# Editing a minibinder against a Carnobacteriaceae thiol peroxidase

The target was a thiol peroxidase from Carnobacteriaceae, one of a family of enzymes that reduce peroxides. The site ran from an exposed stretch around target Asn32 and Arg34, past Ile98, to a pocket near Pro52 and Cys59. The 86-residue minibinder met it mainly with its second helix and C-terminal tail. All structures and binding effects here are model predictions, and experiments might show otherwise.

Target sequence: MEVKMKGEPHQTSGNIPEKGHQAPDFEAITLNDRVVHIEDYEGEVVLISVFPDIGTSTCSRQTEEFNNWASKLDDVRILSISTNTKDEQQQWCVGKEIKMDMLRDANRSFGKAYGVFIEDMDKLARSVFVVDRKGQIVYREIVEEMSGEPNYENAVAAARQALANI

Starting binder: LLLHYLNYLIRNNRRYYRRLRNRIRRSGSSSGQKRELEREVARAERRKDQEFQNVYLKLLALQQAKQAAKSGAKGKGKAQKYKDDW

Structure prediction before any mutation:
């Protein structure tokens, strides 16, 4: 898929999962060095916030916005995922109250499985996914111009709808 | 000092949940019941890990502030300097 960084085209690799399909598995690592997979979140509504680099202002704003929503949505698990290192994620988190799972796509398993890995940048395209309690994709947004923000209201609305659909 | 003690607590907490998972595995419950209980235990452990991580991050913030005061650094890092605007 083509995405743009300030109008400059880049290609993602792989296939983006379709709404209504089973969320692909991935392997990611928490700030506490715990390995997680999508099956670890079975039975939970999951919102996955994806961005290229937490050290940039738009990515930081996206991450702060969803951290705030994590405080408001008790029954939604919010994941933050990028190719950033542990140290970069920790630096962002210092002095904040973190309500999300901060995940490293260390082996690029998530980026490849979700079709959002940009090989020439070694980064993930800005995107949001919502996975219901059965592990199905119920929302997906790929931000075509990566300098732009995702639609927070639509993502949160999808997560709330997934909570209501027991 | 304080970070070392926190790491000790984190290790003990992980040992506690490992023992709990082992007890579930050895129980006479059905495979479906064991899987559900193991998920609940994993969720509880993740919540506790998050609590410890937030304490660790606060201690790192205090350590960094003390180091900045000792070196005489002024305003450095008052606003996070971003690599770029995306």
């Amino acid at each position: 898929m083509e995405v743009k960084m300030k109008g400059e085209p880049h290609q993602t690799s792989g296939n983006i999962p379709e709404k209504g399909h089973q969320a692909p598995d991935f392997e990611a690592i928490t700030l506490n060095d715990r390995v997680v997979h999508i099956e670890d979140y079975e039975g939970e509504v999951v919102l996955i916030s994806v961005f290229p680099d937490i050290g940039t202002s738009t990515c930081s704003r996206q991450t702060e916005e969803f951290n705030n929503w994590a405080s408001k949505l008790d029954d939604v698990r919010i994941l933050s995922i990028s190719t950033n290192t542990k140290d970069e994620q920790q630096q962002w988190c210092v002095g904040k109250e973190i309500k999300m799972d901060m995940l490293r796509d260390a082996n690029r398993s998530f980026g490849k499985a979700y079709g959002v890995f940009i090989e020439d940048m070694d980064k993930l395209a800005r995107s949001v996914f919502v996975v219901d309690r059965k592990g199905q994709i119920v929302y997906r947004e790929i931000v075509e111009e990566m300098s732009g923000e995702p639609n927070y209201e639509n993502a949160v609305a999808a997560a709330r709808q997934a909570l209501a659909n027991i | 000092l304080l970070l070392h003690y926190l790491n000790y607590l984190i290790r003990n907490n992980r040992r506690y949940y490992r023992r709990l998972r082992n007890r579930i595995r050895r129980s006479g419950s059905s495979s479906g019941q064991k899987r559900e209980l193991e998920r609940e235990v994993a969720r509880a452990e993740r919540r506790k890990d998050q609590e410890f991580q937030n304490v660790y991050l606060k201690l790192l913030a205090l350590q960094q502030a003390k180091q900045a005061a000792k070196s005489g650094a002024k305003g450095k890092g008052k606003a996070q300097k971003y690599k770029d605007d995306w």

Every edited residue belongs to the binder.

## The second helix and the tail

Trial 1 combined Glu45Ser, Asp49Glu and Leu57Phe. Both acids had formed salt bridges with target Arg34, and Leu57 had rested on target Cys93 and Val94. By prediction, the variant may well bind more tightly than the start, and it became the best design so far. Glu49 kept its bridge, Ser45 only grazed Arg34, and Phe57 met Cys93 and Ile98. The larger ring may have filled this nonpolar patch better, though no edit was isolated.

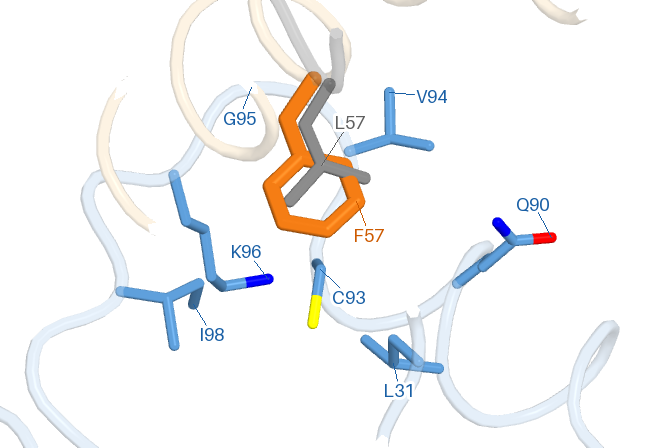
Leu57Phe near target Cys93, Val94 and Ile98, with the old side chain gray, the new one orange and target residues blue. In every panel, a dashed line is a polar contact in that particular model; the discussion ignores those that don't recur across predictions.

Trial 2 made Asn54Pro, Tyr82Arg and Lys83Arg. Asn54 had hydrogen-bonded to target Glu97 and Ile98, Tyr82 had covered Thr56, Ser57 and Ser60, and Lys83 had paired with Asp53 and Glu88. Introducing these edits greatly decreased predicted affinity, and they were dropped. The binder could not be placed reliably. Proline may have disrupted the helix, but the tail edits could also have contributed.

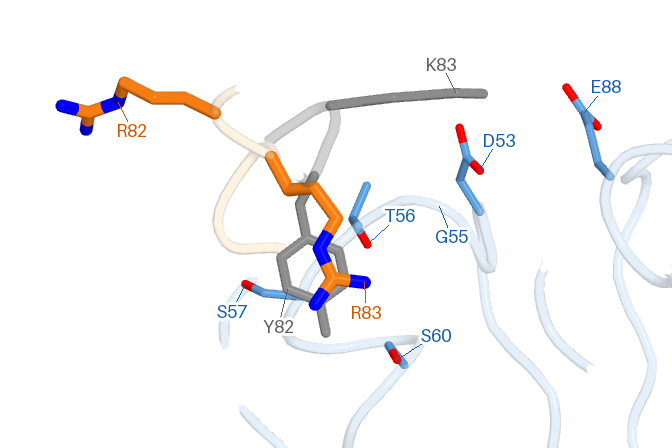
Lys83Arg and Tyr82Arg near target Asp53, Thr56, Ser60 and Glu88.

Trial 3 paired Arg43Pro with Asp84Glu. Arg43 had only brushed target Glu42 and Glu44, while Asp84 had a salt bridge with target Lys6. Against the best design so far, modelled binding was far weaker, and neither edit was kept. Pro43 made no lasting contact, and Glu84 lay against Thr56 without the bridge. Helix distortion and the lost charge pair were both plausible causes.

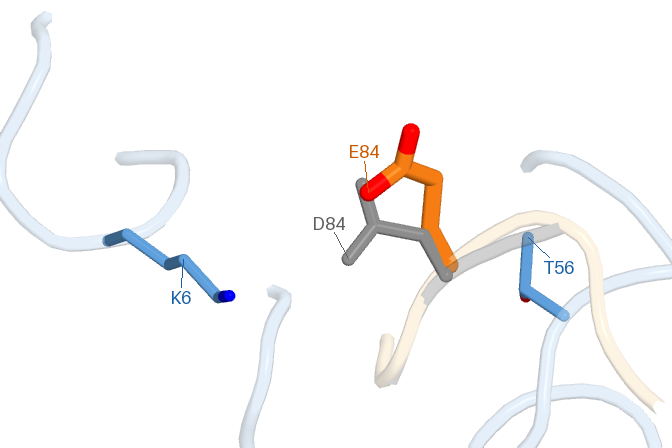
Asp84Glu near target Lys6 and Thr56.

## Around target Asn32 and Arg34

Trial 4 made Arg14Tyr and Gln50Trp. Arg14 had bonded to the backbone of target Asn32, close to the like charge of Arg34, and Gln50 to the backbone of Ile98 and Met100. Put simply, the pair made the binder stick less tightly in the model, and it was discarded. Tyr14 leaned on Arg34 and Trp50 on Lys99, but those hydrogen bonds disappeared, perhaps at a cost the rings could not repay.

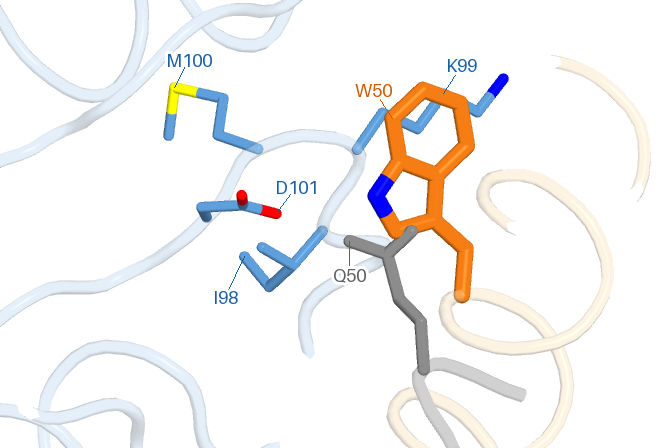
Gln50Trp near target Ile98, Lys99 and Met100.

Trial 5 introduced Ala42Phe and Arg46Met. Ala42 had no stable contact, and Arg46 had paired with target Glu44 while sitting near positively charged Arg77. The computed effect was to strengthen binding, and both edits were carried forward. Phe42 settled against target Arg34, Val36 and Asp40, and Met46 against Arg34 and Val36. Added nonpolar contact and relief of charge repulsion probably helped.

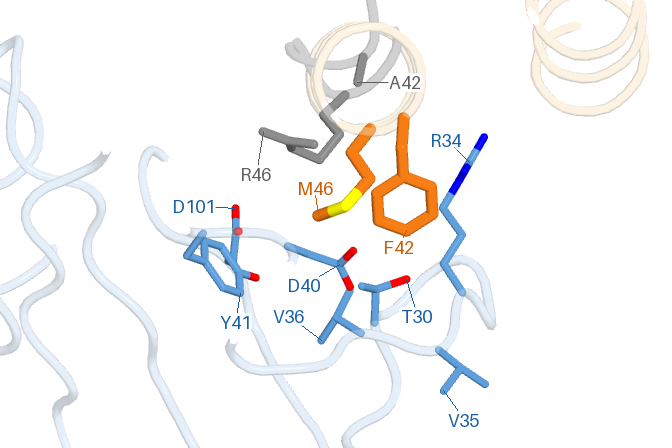
Arg46Met and Ala42Phe near target Arg34, Val36 and Asp40.

Trial 6 combined Gln53Trp with Trp86Ile in the tail. Gln53 had hydrogen-bonded to target Asn32, and Trp86 had occupied the pocket lined by Met5, Pro52, Lys123 and Ser147. The modelled variant may well bind less tightly than the best design so far, and it was set aside. Trp53 kept the bond and reached Gln90. Ile86 lost Ser147 and the backbone bonds to Thr56, Cys59 and Arg126, suggesting that the smaller residue seated the tail less well.

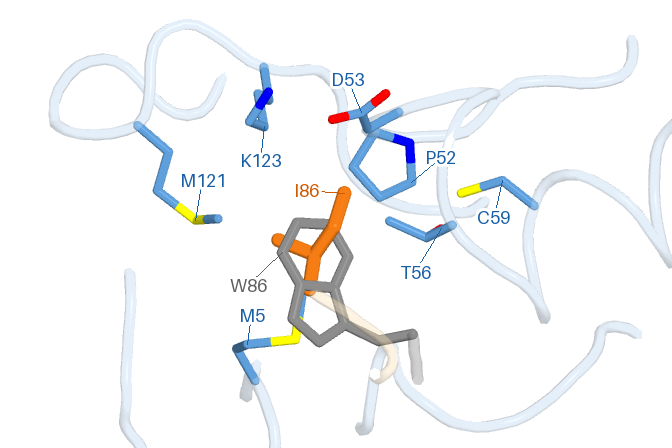
Trp86Ile near target Met5, Pro52 and Lys123, with the old binder laid onto the new pose.

Trial 7 made Leu6Ile, Arg14Tyr and Lys76Pro. Only Arg14 had engaged the target, at the Asn32 backbone beside Arg34. Introducing the set increased predicted affinity, and it was retained. Tyr14 again lay against Arg34, replacing a like-charge neighbor, while Ile6 and Pro76 stayed clear of the target. This cast suspicion on Gln50Trp in trial 4, although the background and accompanying edits differed.

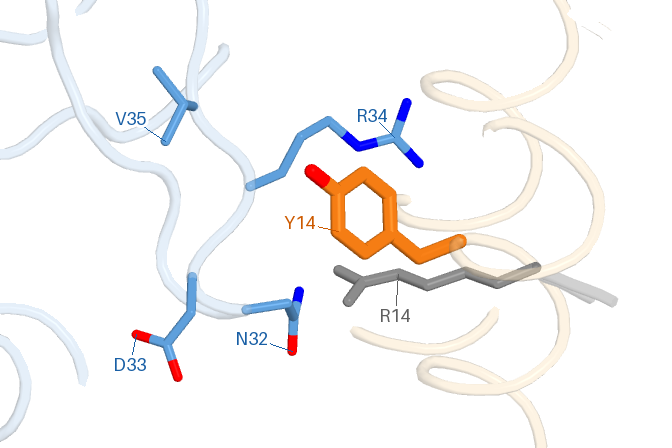
Arg14Tyr near target Asn32, Arg34 and Val35.

Trial 8 tested Tyr14Asn, Tyr17Phe and Met46Arg. Tyr14 and, faintly, Tyr17 had touched target Arg34, and Met46 had lain against Arg34 and Asp101. Predicted binding was much weaker than for the best design so far, which stood. Asn14 hydrogen-bonded to Arg34, and Phe17 lost contact. Arg46 paired with Asp101 but brought positive charge beside Arg34, which, with the loss of the Tyr14 ring, may have outweighed the new bonds.

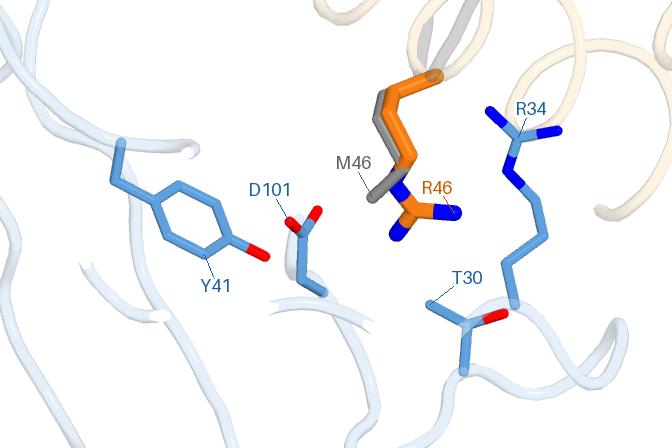
Met46Arg near target Arg34 and Asp101.

Trial 9 made Met46Lys, Gln53Arg and Asp84Asn, at residues that had contacted target Arg34 and Asp101, Leu31 and Asn32, and Lys6, respectively. The binder was expected to stick far less tightly, and the edits were dropped. Its pose shifted, with Lys46 bonding to the backbone around target Asp74 and Arg53 pairing with Asp101, while Asn84 lost Lys6. The new positive charges may have fitted the original arrangement poorly.

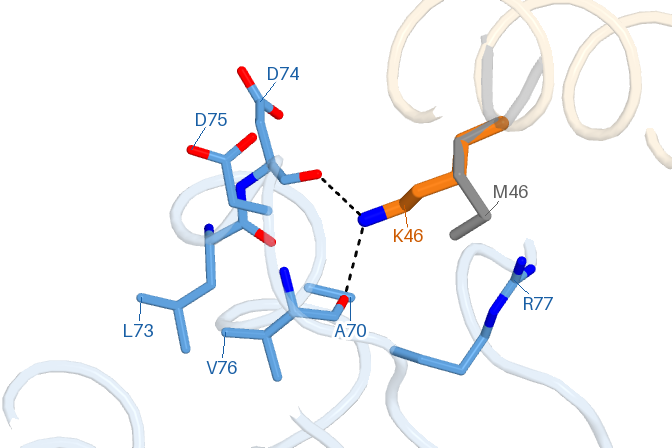
Met46Lys near target Leu73, Asp74 and Val76, with the old binder laid onto the new pose.

Trial 10 paired Arg43Trp with Ser45Asp. By then Arg43 had a salt bridge with target Glu44 and a bond to the Glu42 backbone, and Ser45 hydrogen-bonded to Arg34. The computed effect was to weaken binding sharply, so neither edit was kept. Trp43 lay against Tyr41, Glu44 and Arg77, and Asp45 paired with Arg34. These contacts apparently did not compensate for removing a positive charge from an acidic patch.

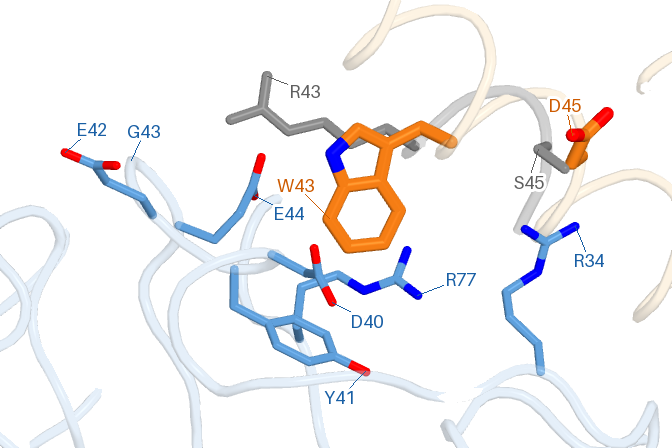
Arg43Trp and Ser45Asp near target Arg34, Tyr41, Glu44 and Arg77.

## The target's Glu97 loop and the binder's periphery

Trial 11 combined Leu1Ser, Arg47Lys and Gln50Met. Only Gln50 had a stable contact, touching target Lys99 and bonding to the Met100 backbone. The variant may well bind more tightly, according to the model, and it became the best design so far. Ser1 and Lys47 stayed off the target, while Met50 nestled against Lys99 and Met100. Like tryptophan, methionine gave up the hydrogen bonding, but its flexible chain may have fitted better.

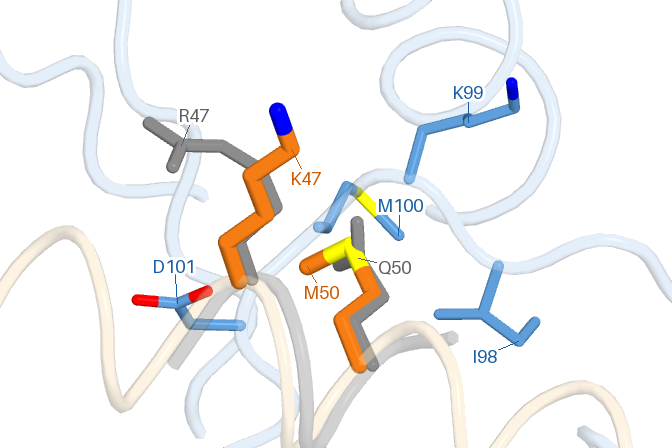
Gln50Met and Arg47Lys near target Lys99 and Met100.

Trial 12 made Gln33Glu, Leu62Ile and Ala68Ser, all at positions without lasting target contact. Introducing them left predicted affinity essentially unchanged, and they were not adopted. The new residues also stayed off the interface, which probably explained the tolerance.

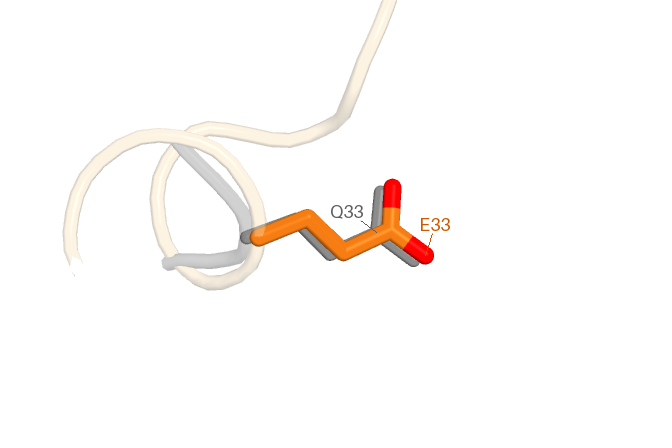
Gln33Glu, with no target residue close enough to be drawn.

Trial 13 tested Asn22Ala, Glu51Lys and Lys58Arg. Only Lys58 had engaged the target, through a salt bridge with Glu97. Modelled binding was roughly equivalent to that of the best design so far, which was retained. None of the new residues held a contact, so that bridge appeared dispensable.

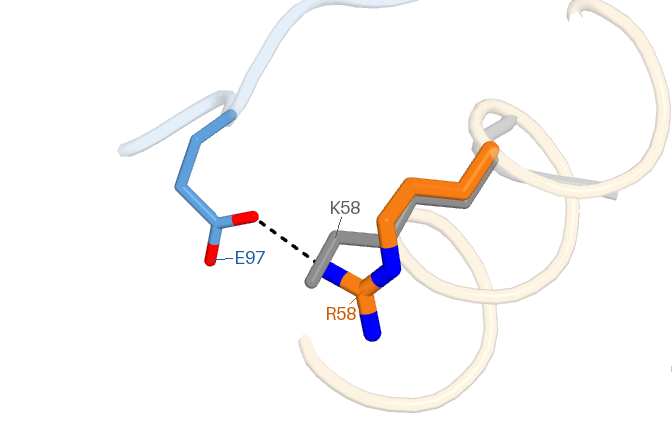
Lys58Arg near target Glu97.

## The middle of the second helix and its neighbors

Trial 14 made Met46Asp, Gln80Glu and Lys83Leu. Met46 had touched target Arg34 and Asp101, Gln80 had no stable partner, and Lys83 had bridged to Asp53 and Glu88. In the model the binder stuck much less tightly, and the set was discarded. Asp46 paired with Arg77 but sat near the like charge of Asp101, and neither Glu80 nor Leu83 held the target. Repulsion and the lost tail bridges could both have mattered.

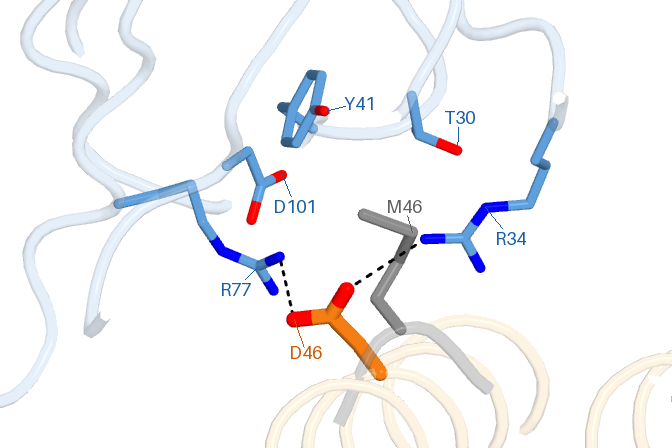
Met46Asp near target Arg34, Arg77 and Asp101.

Trial 15 combined Ser45Leu, Gln53Val and Tyr56Ile. Ser45 and Gln53 had hydrogen-bonded to target Arg34 and Asn32, respectively, and Tyr56 had skimmed Gln90. The predicted effect was to weaken binding, and the edits were dropped. Leu45 and Val53 made only marginal contact, and Ile56 nothing lasting. Hydrogen bonds had seemingly been traded for little packing.

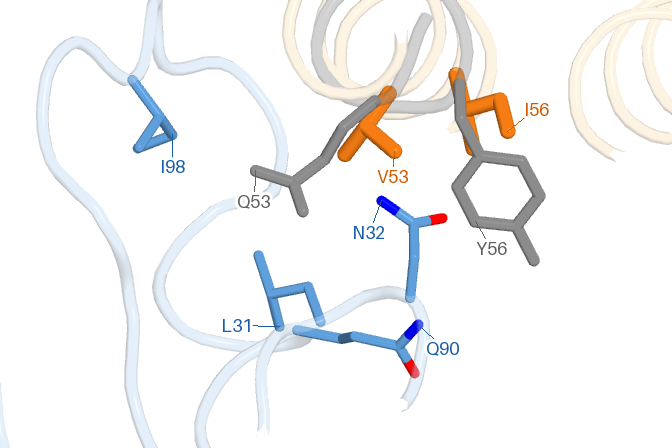
Gln53Val and Tyr56Ile near target Leu31, Asn32 and Gln90.

Trial 16 made Phe42Ile, Glu49Leu and Asp84Glu. Phe42 had covered target Val36, Asp40 and Tyr41, Glu49 had bonded to Thr30, Asn32 and Arg34, and Asp84 had paired with Lys6. By prediction, the variant may well bind far less tightly than the best design so far, which stood. Ile42 hardly reached the target, Leu49 merely rested on Asn32, and Glu84 again lost Lys6. Any of these losses could have contributed.

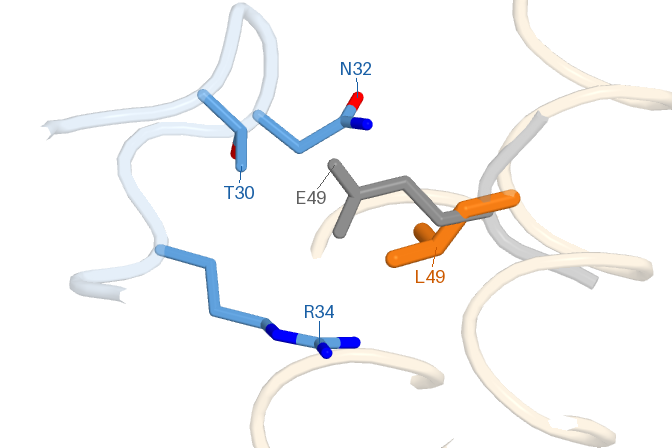
Glu49Leu near target Thr30, Asn32 and Arg34.

Trial 17 tested Asn13Gln, Phe42Tyr and Tyr56Phe. Asn13 and Tyr56 had lightly touched target Arg34 and Gln90, respectively, and Phe42 had covered Val36, Asp40 and Tyr41. The edits greatly decreased computed affinity and were not kept. Gln13 lost contact, Phe56 still brushed Gln90, and Tyr42 retained only Asp40. The added hydroxyl may have displaced the ring, though the contacts did not fully explain so large a drop.

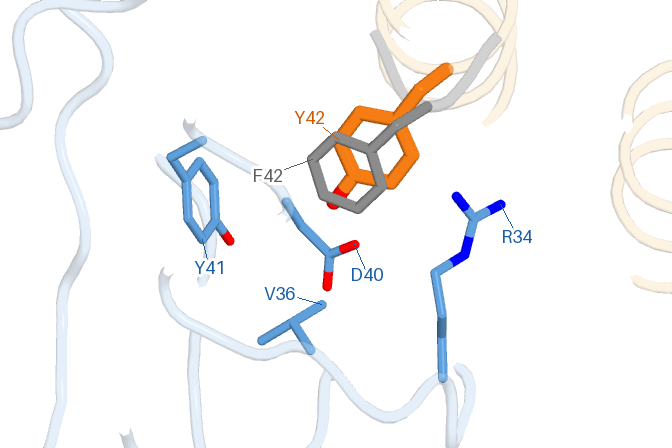
Phe42Tyr near target Val36, Asp40 and Tyr41.

## What the predictions favor

The best design overall came from trial 11 and included the edits of trials 1, 5 and 7. It was predicted to bind far better than the start, with a confidently modelled interface.

Final binder: SLLHYINYLIRNNYRYYRRLRNRIRRSGSSSGQKRELEREVFRASMKKEMEFQNVYFKLLALQQAKQAAKSGAKGPGKAQKYKDDW

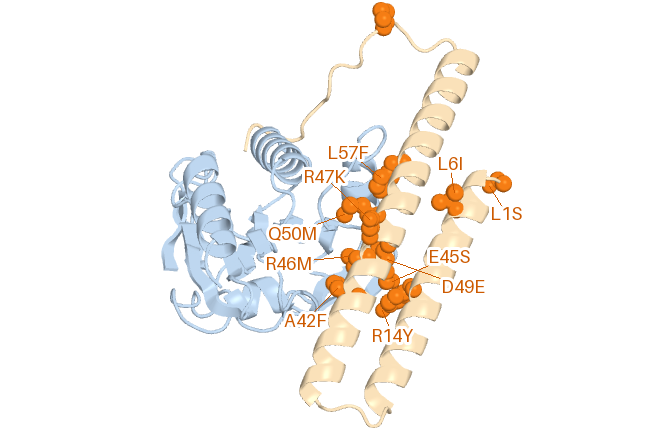
The whole final complex, with the target pale blue, the binder pale orange and side chains that differ from the start as orange spheres.

Because edits came in groups, the preferences at single positions remain inferences. The predictions favored aromatic rings at binder positions 14, 42 and 57, against target Arg34, Val36 and Ile98, respectively. They favored flexible, uncharged methionine at 46, between target Arg34 and Asp101, and at 50, beside Lys99 and Met100.

Polar groups were favored where they had partners: binder Arg43 by target Glu44, Ser45 and Glu49 by Arg34, Gln53 by Asn32, and Asn54 by the Ile98 backbone. The tail fared best with its original contacts: Tyr82 over target Thr56, Lys83 paired with Asp53 and Glu88, short acids at 84 and 85 beside Lys6, and Trp86 in the pocket.

The predictions argued against either charge at binder position 46, proline within the second helix, replacing Phe42 or Asp84, and swapping the hydrogen-bonding residues at 45, 49 and 53 for aliphatic ones.